Designing an antibody Fv against a YopX domain protein

This site on a YopX protein domain-containing protein from Flavobacteriia posed a mixed chemical problem. A binder had to cover a loop rich in aromatic rings while accommodating nearby arginines and acidic side chains, which are costly to bury without polar partners. All structures and outcomes described here are unverified predictions from a model, not measurements.

Target sequence: MTLPDEKRFRLRKDERVVGYMRQLGKESYFFSKDSFWWTGRKIQYEQIDEWTGYFDKNRSPIYEWDIIHFKVDPDGQSEEGVVLWESNQKRFVIRKVREAIHFPFETDGLQLFDQRQLEVFSYLFINPELIDDLGLSDS

Starting Fv: VH: EVQLVQSGAEVKKPGSSVKVSCKASGGSFSDSIINWVRQAPGQGLEWMGGIPLEYNLINYAQKFQGRVTITADESTSTAYMELSSLRSEDTAVYFCARAPMIPPFASDIWGQGTMVTVSS VL: QSVLTQPPSASGTPGLRVTISCSGSSSNTDDYIFNWYQHLPGTAPKLLIHSDNKRASGVPDRFSGSKSGTSASLAISGLQSEDEADYYCAAGDESLKAWVFGGGTKLTVL

Here is the predicted structure of the unmutated complex.
């Protein structure tokens, strides 16, 4: 079954994105960052960011470590959050930047945000001050 | 059971344009690359360009750059290829083909082909 | 001046084995992942082999693919008259940002 076993990753060397990887079972497939064509060869990387399975309003994939604008209420104010993996619940969450509050992307199979409520605008790995402030530097 | 159904044969004059459609039935184009490949009489297969639909990043073969336009409409599951400034050497059968993003370029579903004849 | 070179023709005897070669002409082709297509005139091409050596769904195991360096090979064992067709190797090329085809090999079954 392909869907439950597939994982998608953004590949980095520290602050620089070097490509993407899709993993299906034991097989890994590498894609260049510039054209999204299969490269044929393994891309060398130091870190990986897992895809949440969701897209933002611009149809950009939302990865672990993304900083996003999000709306809890579709008609409400936009807020800022960091996309993180919540190990104890084995799920991706949006953690508000200035508060210890988080929201899952889904609960009991029900998606909590329409993609139009989400927008990637930055990344935690290019915001070192925010990493330190949030206590997330122990990766 | 995805099938690709292409628009019908066309006869065109030199200097005009042709737009060929490619509609998916029995499924959607998601997580796919749609490629356009042609074969002139007595010639081999020739890639014209492709569009990975999830990312909407279009690549054209250099030979056709500036003359070919590839588009897709996800709401109707239809891809299009338009070739302009037609010449007699553009007489060919034009195929659309779907490949999954994984493995890439493994085009496992092909349209039936569209004959385009360019004659004066 | 194709990046991928195939012999223009090949022939084989029913029941025996035939091999069709596909040779890369540049160092970029070391990284190619080869696919093979069967093309019968008047029909659409059919995927036979993807990922160098993996058969597509519904392709008999008498078709096999292999890769060595910049070269790929399609082998057909137990050759049948219905195998008479054109055969193309193909690969994606990141530096050209293109899907490249070999020139094709017309296989005759005698």
């Amino acid at each position: 079954m392909t869907l439950p076993d597939e994982k998608r990753f953004r590949l980095r060397k520290d602050e620089r994105v070097v490509g993407y990887m899709r993993q299906l079972g034991k097989e890994s497939y590498f894609f260049s960052k510039d054209s999204f064509w299969w490269t044929g060869r393994k891309i060398q990387y130091e870190q990986i960011d897992e895809w949440t399975g969701y897209f933002d309003k611009n149809r950009s994939p939302i990865y672990e470590w993304d900083i996003i604008h999000f709306k809890v209420d579709p008609d409400g104010q936009s807020e800022e959050g960091v996309v993180l993996w919540e190990s104890n619940q084995k799920r991706f969450v949006i953690r508000k930047v200035r508060e210890a509050i988080h929201f899952p992307f889904e609960t009991d199979g029900l998606q909590l945000f329409d993609q139009r409520q989400l927008e990637v605008f930055s990344y935690l790995f290019i915001n070192p001050e925010l990493i330190d402030d949030l206590g997330l530097s122990d990766s | 059971e995805v099938q690709l159904v292409q628009s019908g044969a066309e006869v065109k004059k030199p200097g005009s344009s042709v737009k060929v459609s490619c509609k998916a039935s029995g499924g959607s184009f998601s997580d796919s690359i749609i490629n356009w490949v042609r074969q002139a009489p007595g010639q081999g297969l020739e890639w014209m360009g492709g569009i990975p639909l999830e990312y909407n990043l279009i690549n054209y073969a250099q030979k056709f750059q500036g003359r070919v336009t590839i588009t897709a409409d996800e709401s109707t599951s239809t891809a299009y290829m338009e070739l302009s400034s037609l010449r007699s050497e553009d007489t060919a059968v034009y195929f659309c083909a779907r490949a999954p993003m994984i493995p890439p370029f493994a085009s496992d579903i092909w349209g039936q082909g569209t004959m385009v004849t360019v004659s004066s | 001046q194709s990046v991928l070179t195939q012999p223009p023709s090949a022939s084989g005897t029913p029941g025996l084995r035939v091999t069709i070669s596909c040779s890369g002409s540049s160092s970029n082709t070391d990284d190619y992942i080869f696919n093979w297509y069967q093309h019968l005139p008047g029909t659409a091409p059919k995927l036979l082999i993807h990922s160098d050596n993996k058969r597509a769904s519904g392709v008999p195991d008498r078709f096999s693919g292999s890769k060595s360096g910049t070269s790929a090979s399609l082998a057909i064992s137990g050759l049948q008259s219905e195998d008479e067709a054109d055969y193309y190797c193909a690969a994606g090329d990141e530096s050209l940002k293109a899907w490249v085809f070999g020139g094709g090999t017309k296989l005759t079954v005698l």

Binder residues carry H: for the heavy chain or L: for the light chain, target residues have no prefix, and numbering is sequential along each chain. At the start, H:D31, H:E54, H:E74 and L:D31 formed salt bridges with target arginines. CDR-H3 lay against R22, Y29, F31, W37 and W38.

Round 1 introduced H:P52L and L:S95R, and the variant was predicted to gain a great deal of affinity. The proline had no stable contact, whereas leucine rested against F36, plausibly burying more of that ring. Neither serine nor arginine at L:95 engaged the target steadily. Elsewhere, H:Y55 reached S35, L:K97 reached W37 and L:E94 formed a salt bridge with R41. Leucine offered the more direct explanation, but neither mutation was tested alone. Both entered the reference, the best design so far and the parent of each new variant.

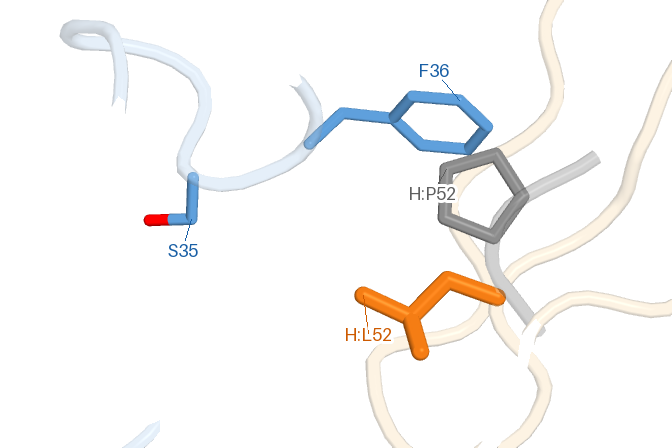
H:P52L beside S35 and F36, with the old side chain gray, the new one orange and target residues blue. Only one of the repeated predictions is pictured each time, with dashes for its possible hydrogen bonds; the description keeps to bonds found in a majority of the models.

In round 2, H:I102F with L:K97F greatly weakened the predicted association relative to the reference. H:I102 had lain against R22 and Y29, while L:K97 had paired with D34 and leaned on W37. Phenylalanine could not supply that salt bridge, but the variant could not be placed reliably, so its contacts were unknown.

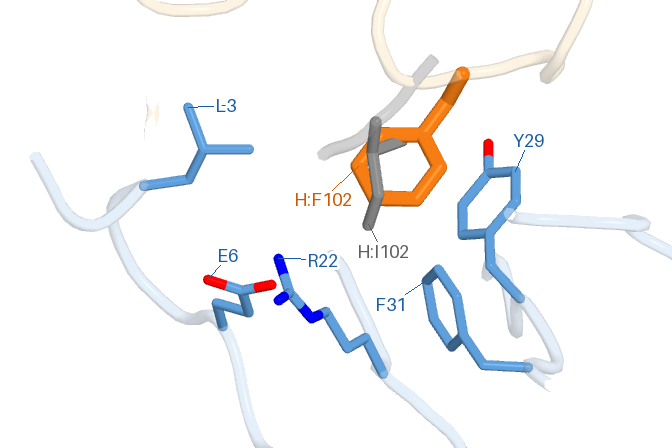
H:I102F with target residues L3, E6, R22, Y29 and F31.

Swapped into the reference alone in round 3, H:I102F severely impaired modelled binding. The ring met target residues L3, L24 and F30 in place of R22 and Y29. H:N59 gained a hydrogen bond to W37, but H:D31 lost its salt bridges to R8 and R22. The larger side chain probably did not fit where isoleucine had sat.

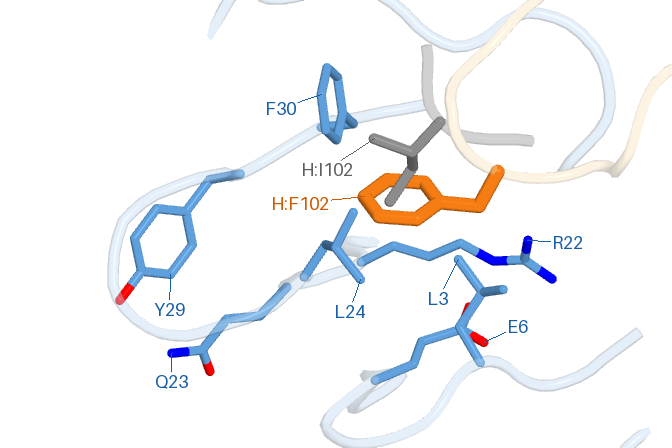
H:I102F among target residues including L3, R22, L24, Y29 and F30.

Round 4 combined H:D31T with H:I102F, which seemed to diminish computed affinity sharply. Threonine removed a negative charge close to E6, but also the charge that had paired with R8 and R22. No dependable complex emerged, and removing the possible repulsion did not rescue the phenylalanine variant.

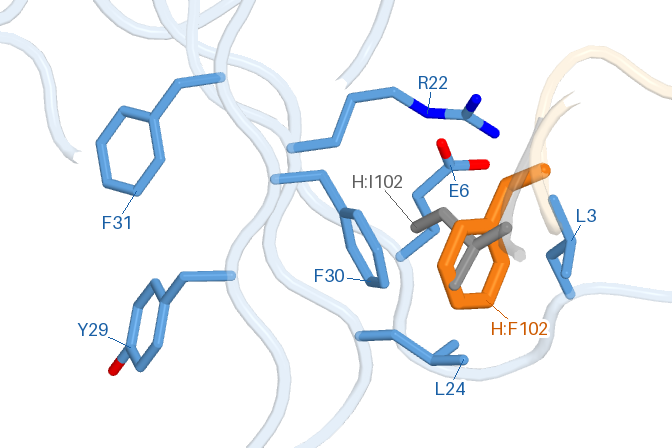
H:I102F in the double mutant, with E6, R22, Y29 and neighboring target residues.

With H:I33V and H:L57P in round 5, expected affinity fell below that of the reference. Valine kept isoleucine's contact with F36, and proline only grazed D34 and F36, as leucine had. The losses lay elsewhere, in the hydrogen bond from H:Y55 to R8 and the contact of L:I33 with G40. A shorter side chain or a more constrained backbone may have altered how the loops sat.

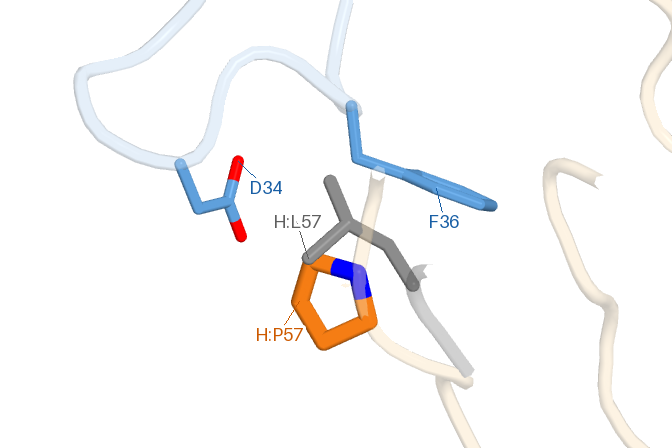
H:L57P next to D34 and F36.

The H:G50R and H:Y55R variant of round 6 was predicted to lose much affinity. Where glycine had only brushed F36, H:R50 hydrogen-bonded to its backbone and lay against F36 and W37. H:R55 hydrogen-bonded to S35 but gave up tyrosine's bond to R8 and its contacts with F55 and P61. H:D31 also parted from R22, and H:W47 from W37. Added positive charge may have been poorly suited to this arginine-bearing surface.

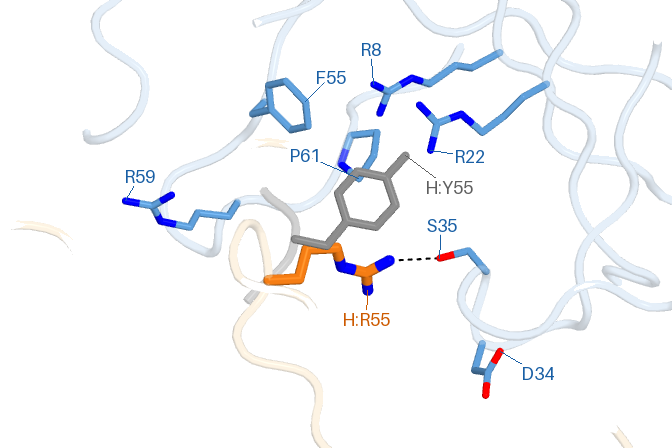
H:Y55R with target residues including R8, S35, F55 and P61.

Relative to the reference, H:Y55E and H:P103F weakened the modelled association in round 7. Glutamate replaced the hydrogen bond to R8 with a salt bridge and stayed against F55 and P61, though not S35. Neither residue at H:103 made a lasting contact. Some contacts formed elsewhere, but H:D31 lost its salt bridges to R8 and R22, which perhaps outweighed the gains.

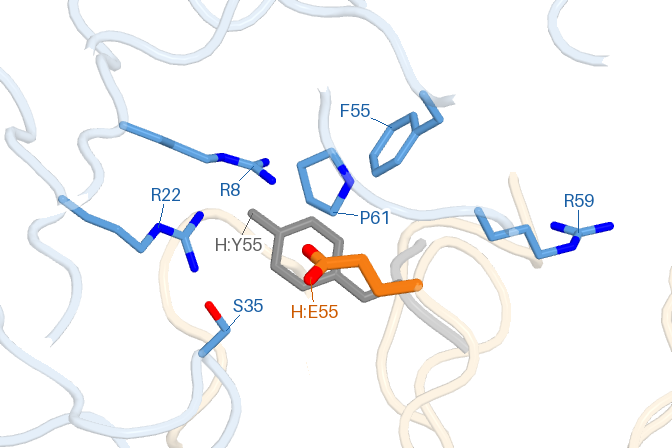
H:Y55E with target residues including R8, R22, F55 and P61.

Introduced together in round 8, H:L53I and H:P104L badly impaired predicted binding. The backbone of H:L53 had hydrogen-bonded to R59, and H:P104 had rested on W38. Branching near the backbone or losing proline's rigidity could have reshaped either loop, but the model gave no trustworthy arrangement to check this against.

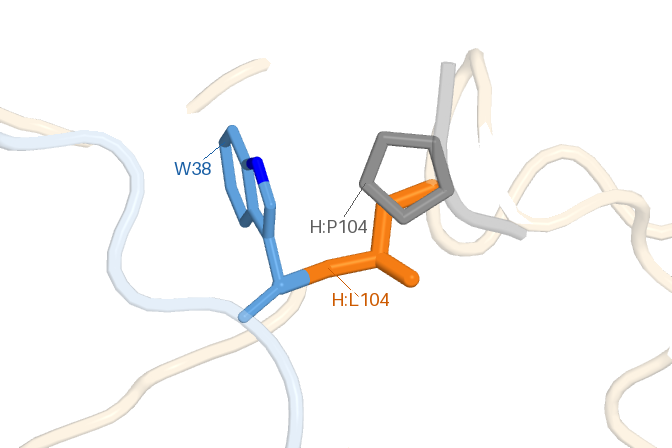
H:P104L beside W38.

In round 9, H:G50F alone seemed to diminish computed affinity greatly. Glycine had made only glancing contact with F36, and the mutant's position on the target was uncertain. There was probably too little room for a ring here, which would also fit the earlier result with arginine.

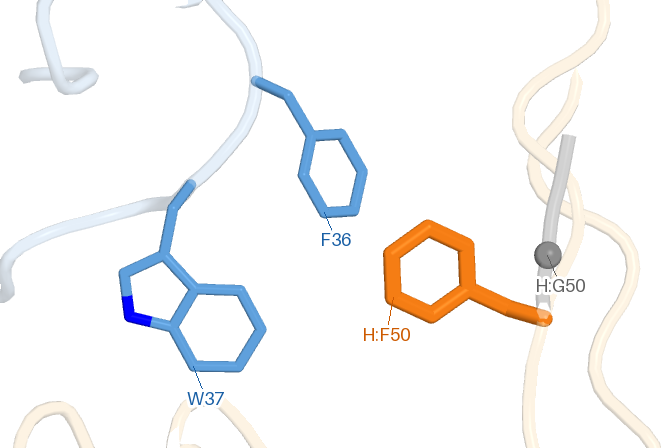
H:G50F with F36 and W37.

With H:F105G and L:W99K in round 10, predicted affinity improved over the reference. H:F105 had lain against W37, whereas glycine made no persistent contact. At L:99, lysine merely skimmed W37, as tryptophan had. Meanwhile H:I102 gained L24 and H:P104 gained Y29, suggesting that removing bulk let CDR-H3 settle against the target's strands. The mutations' shares could not be separated, and both were carried forward.

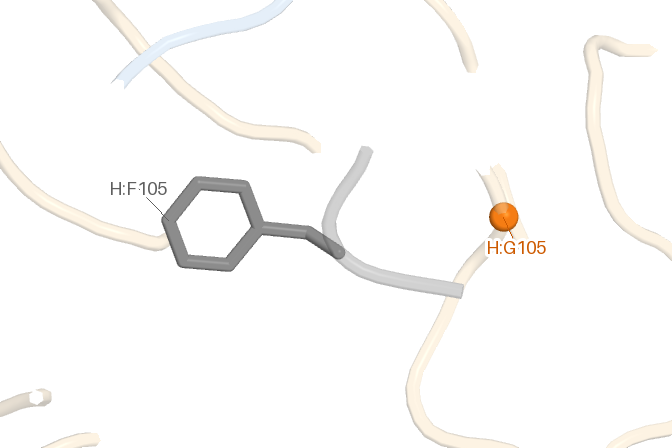
H:F105G, with the old binder laid onto the new pose and no target residue near enough to draw.

The H:L52W and H:Y55W variant of round 11 lost much of its expected affinity. H:W52 still met F36, as leucine had. H:W55 kept P61 and reached Y20, but lacked tyrosine's contacts with S35 and F55 and its hydrogen bonds, which in this reference went to R8 and R22. H:I102 also left L24, and L:K97 left W37. The larger rings may have crowded CDR-H2.

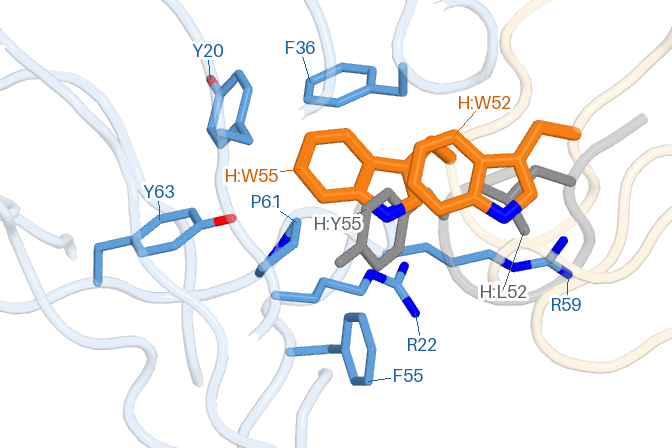
H:Y55W and H:L52W with target residues including Y20, F36, F55 and P61.

In round 12, H:P104V did not appreciably alter the predicted association. Proline had contacted Y29 and W38, while valine only brushed W38. A new backbone hydrogen bond from H:M101 to W38 may have compensated. The reference kept its proline.

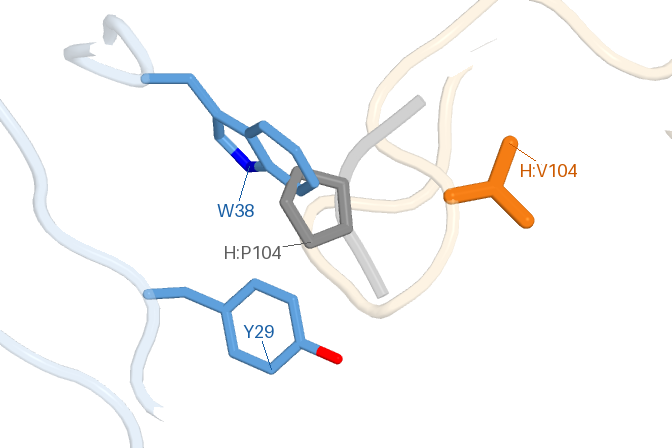
H:P104V beside Y29 and W38.

Swapped into the reference in round 13, H:Y55F and H:M101V strongly impaired modelled binding. Valine preserved methionine's contacts with R22 and F31. Phenylalanine, lacking the hydroxyl, lost the hydrogen bonds to R8 and R22, left S35, F55 and P61, and just grazed R22. H:E54 gained a salt bridge to R22, but H:D31 parted from R8 and H:N56 from R59. The hydroxyl probably helped hold the ring in place, although valine may have shared the blame.

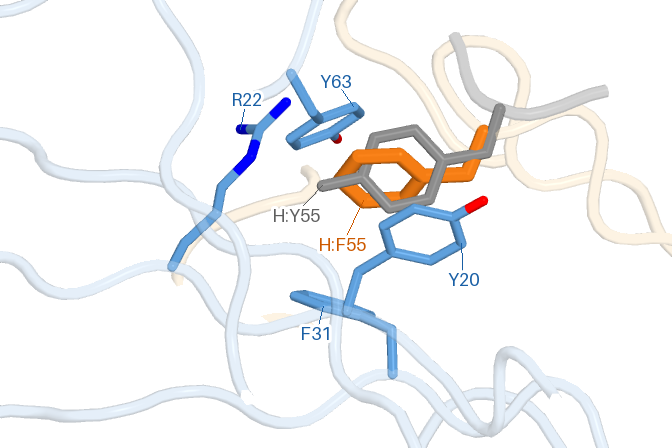
H:Y55F with Y20, R22, F31 and Y63, the old binder laid onto the new pose.

In round 14, L:T29S seemed to enhance computed affinity. Neither threonine nor serine held a contact with the target. Elsewhere, H:P103 met Y29 and L:K99 settled against W37, while H:Y55 lost its hydrogen bond to R22 and H:M101 its contact there. These exchanges did not clearly explain the gain. The mutation joined the reference.

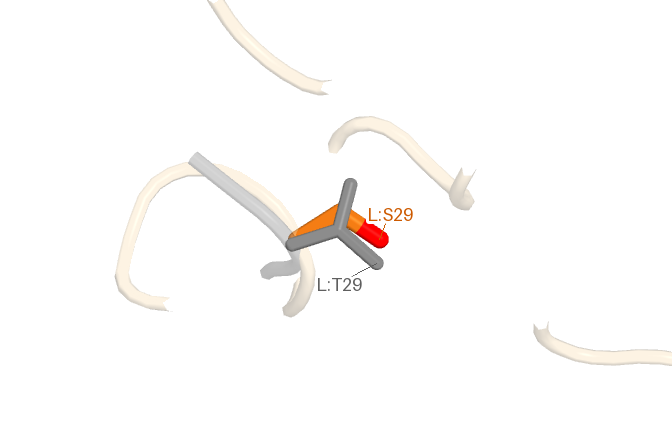
L:T29S, with no target residue close enough to draw.

With H:G50N and L:I33L in round 15, predicted affinity dropped far below that of the reference. Asparagine skimmed D34 and S35 instead of F36, and leucine met W37 where isoleucine had covered W38 and G40. The binder shifted on the target, bringing H:Y55 to Y20 but separating H:W47 from W37 and breaking the backbone hydrogen bond of H:L53 to R59. Either mutation could have caused the movement.

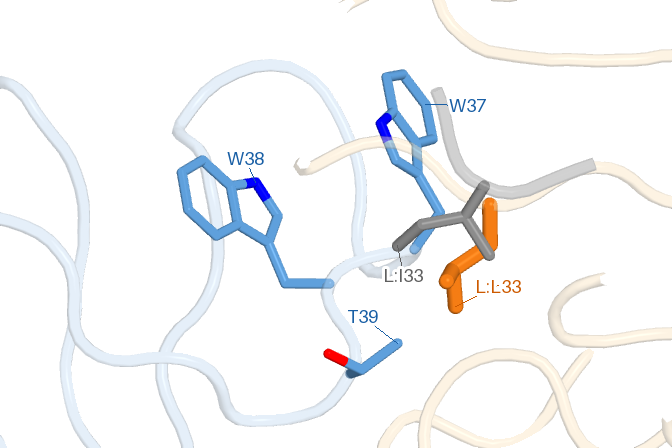
L:I33L with W37, W38 and T39, the old binder laid onto the new pose.

The best design overall came from round 14 and carried H:P52L, H:F105G, L:T29S, L:S95R and L:W99K. It was predicted to bind far better than the starting Fv, with a confidently modelled interface.

Final Fv: VH: EVQLVQSGAEVKKPGSSVKVSCKASGGSFSDSIINWVRQAPGQGLEWMGGILLEYNLINYAQKFQGRVTITADESTSTAYMELSSLRSEDTAVYFCARAPMIPPGASDIWGQGTMVTVSS VL: QSVLTQPPSASGTPGLRVTISCSGSSSNSDDYIFNWYQHLPGTAPKLLIHSDNKRASGVPDRFSGSKSGTSASLAISGLQSEDEADYYCAAGDERLKAKVFGGGTKLTVL

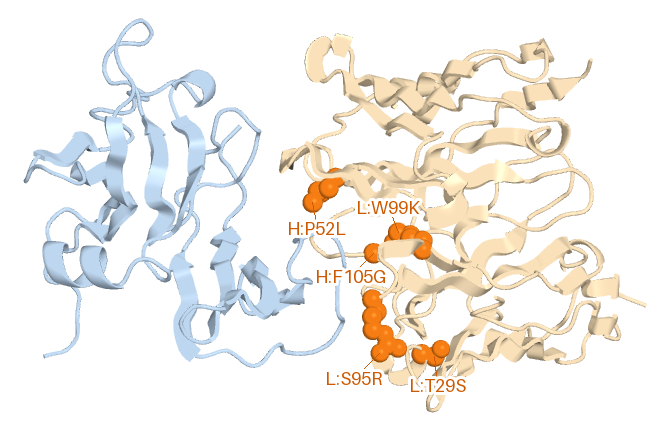
The final complex, with the target pale blue, the binder pale orange and side chains that differ from the start as orange spheres.

Taken together, the predictions favored moderately sized nonpolar side chains around the target's aromatic loop: H:I33, H:L52 and H:L57 at F36, and L:I33 at W38. W37 was covered by H:W47 and the long side chains of L:K97 and L:K99, among others, with L:K97 also pairing with D34. Against the strands, the favored CDR-H3 placed H:M101 on F31 and H:I102 among R22, L24 and Y29, and accepted proline or valine at H:104. The arginines were matched by acids, with H:D31 at R22, H:E54 at R8 and H:E74 at R59. Tyrosine at H:55 supplied both a hydrogen bond to R8 and a ring against F55 and P61. Every variant replacing it fared worse, though each carried another mutation.

The predictions most clearly disfavored phenylalanine at H:50 or H:102, and no variant that replaced H:G50 did well. Despite the target's many rings, they favored avoiding extra aromatic bulk in the binder and preserving close aliphatic contacts, with polar partners for the arginines.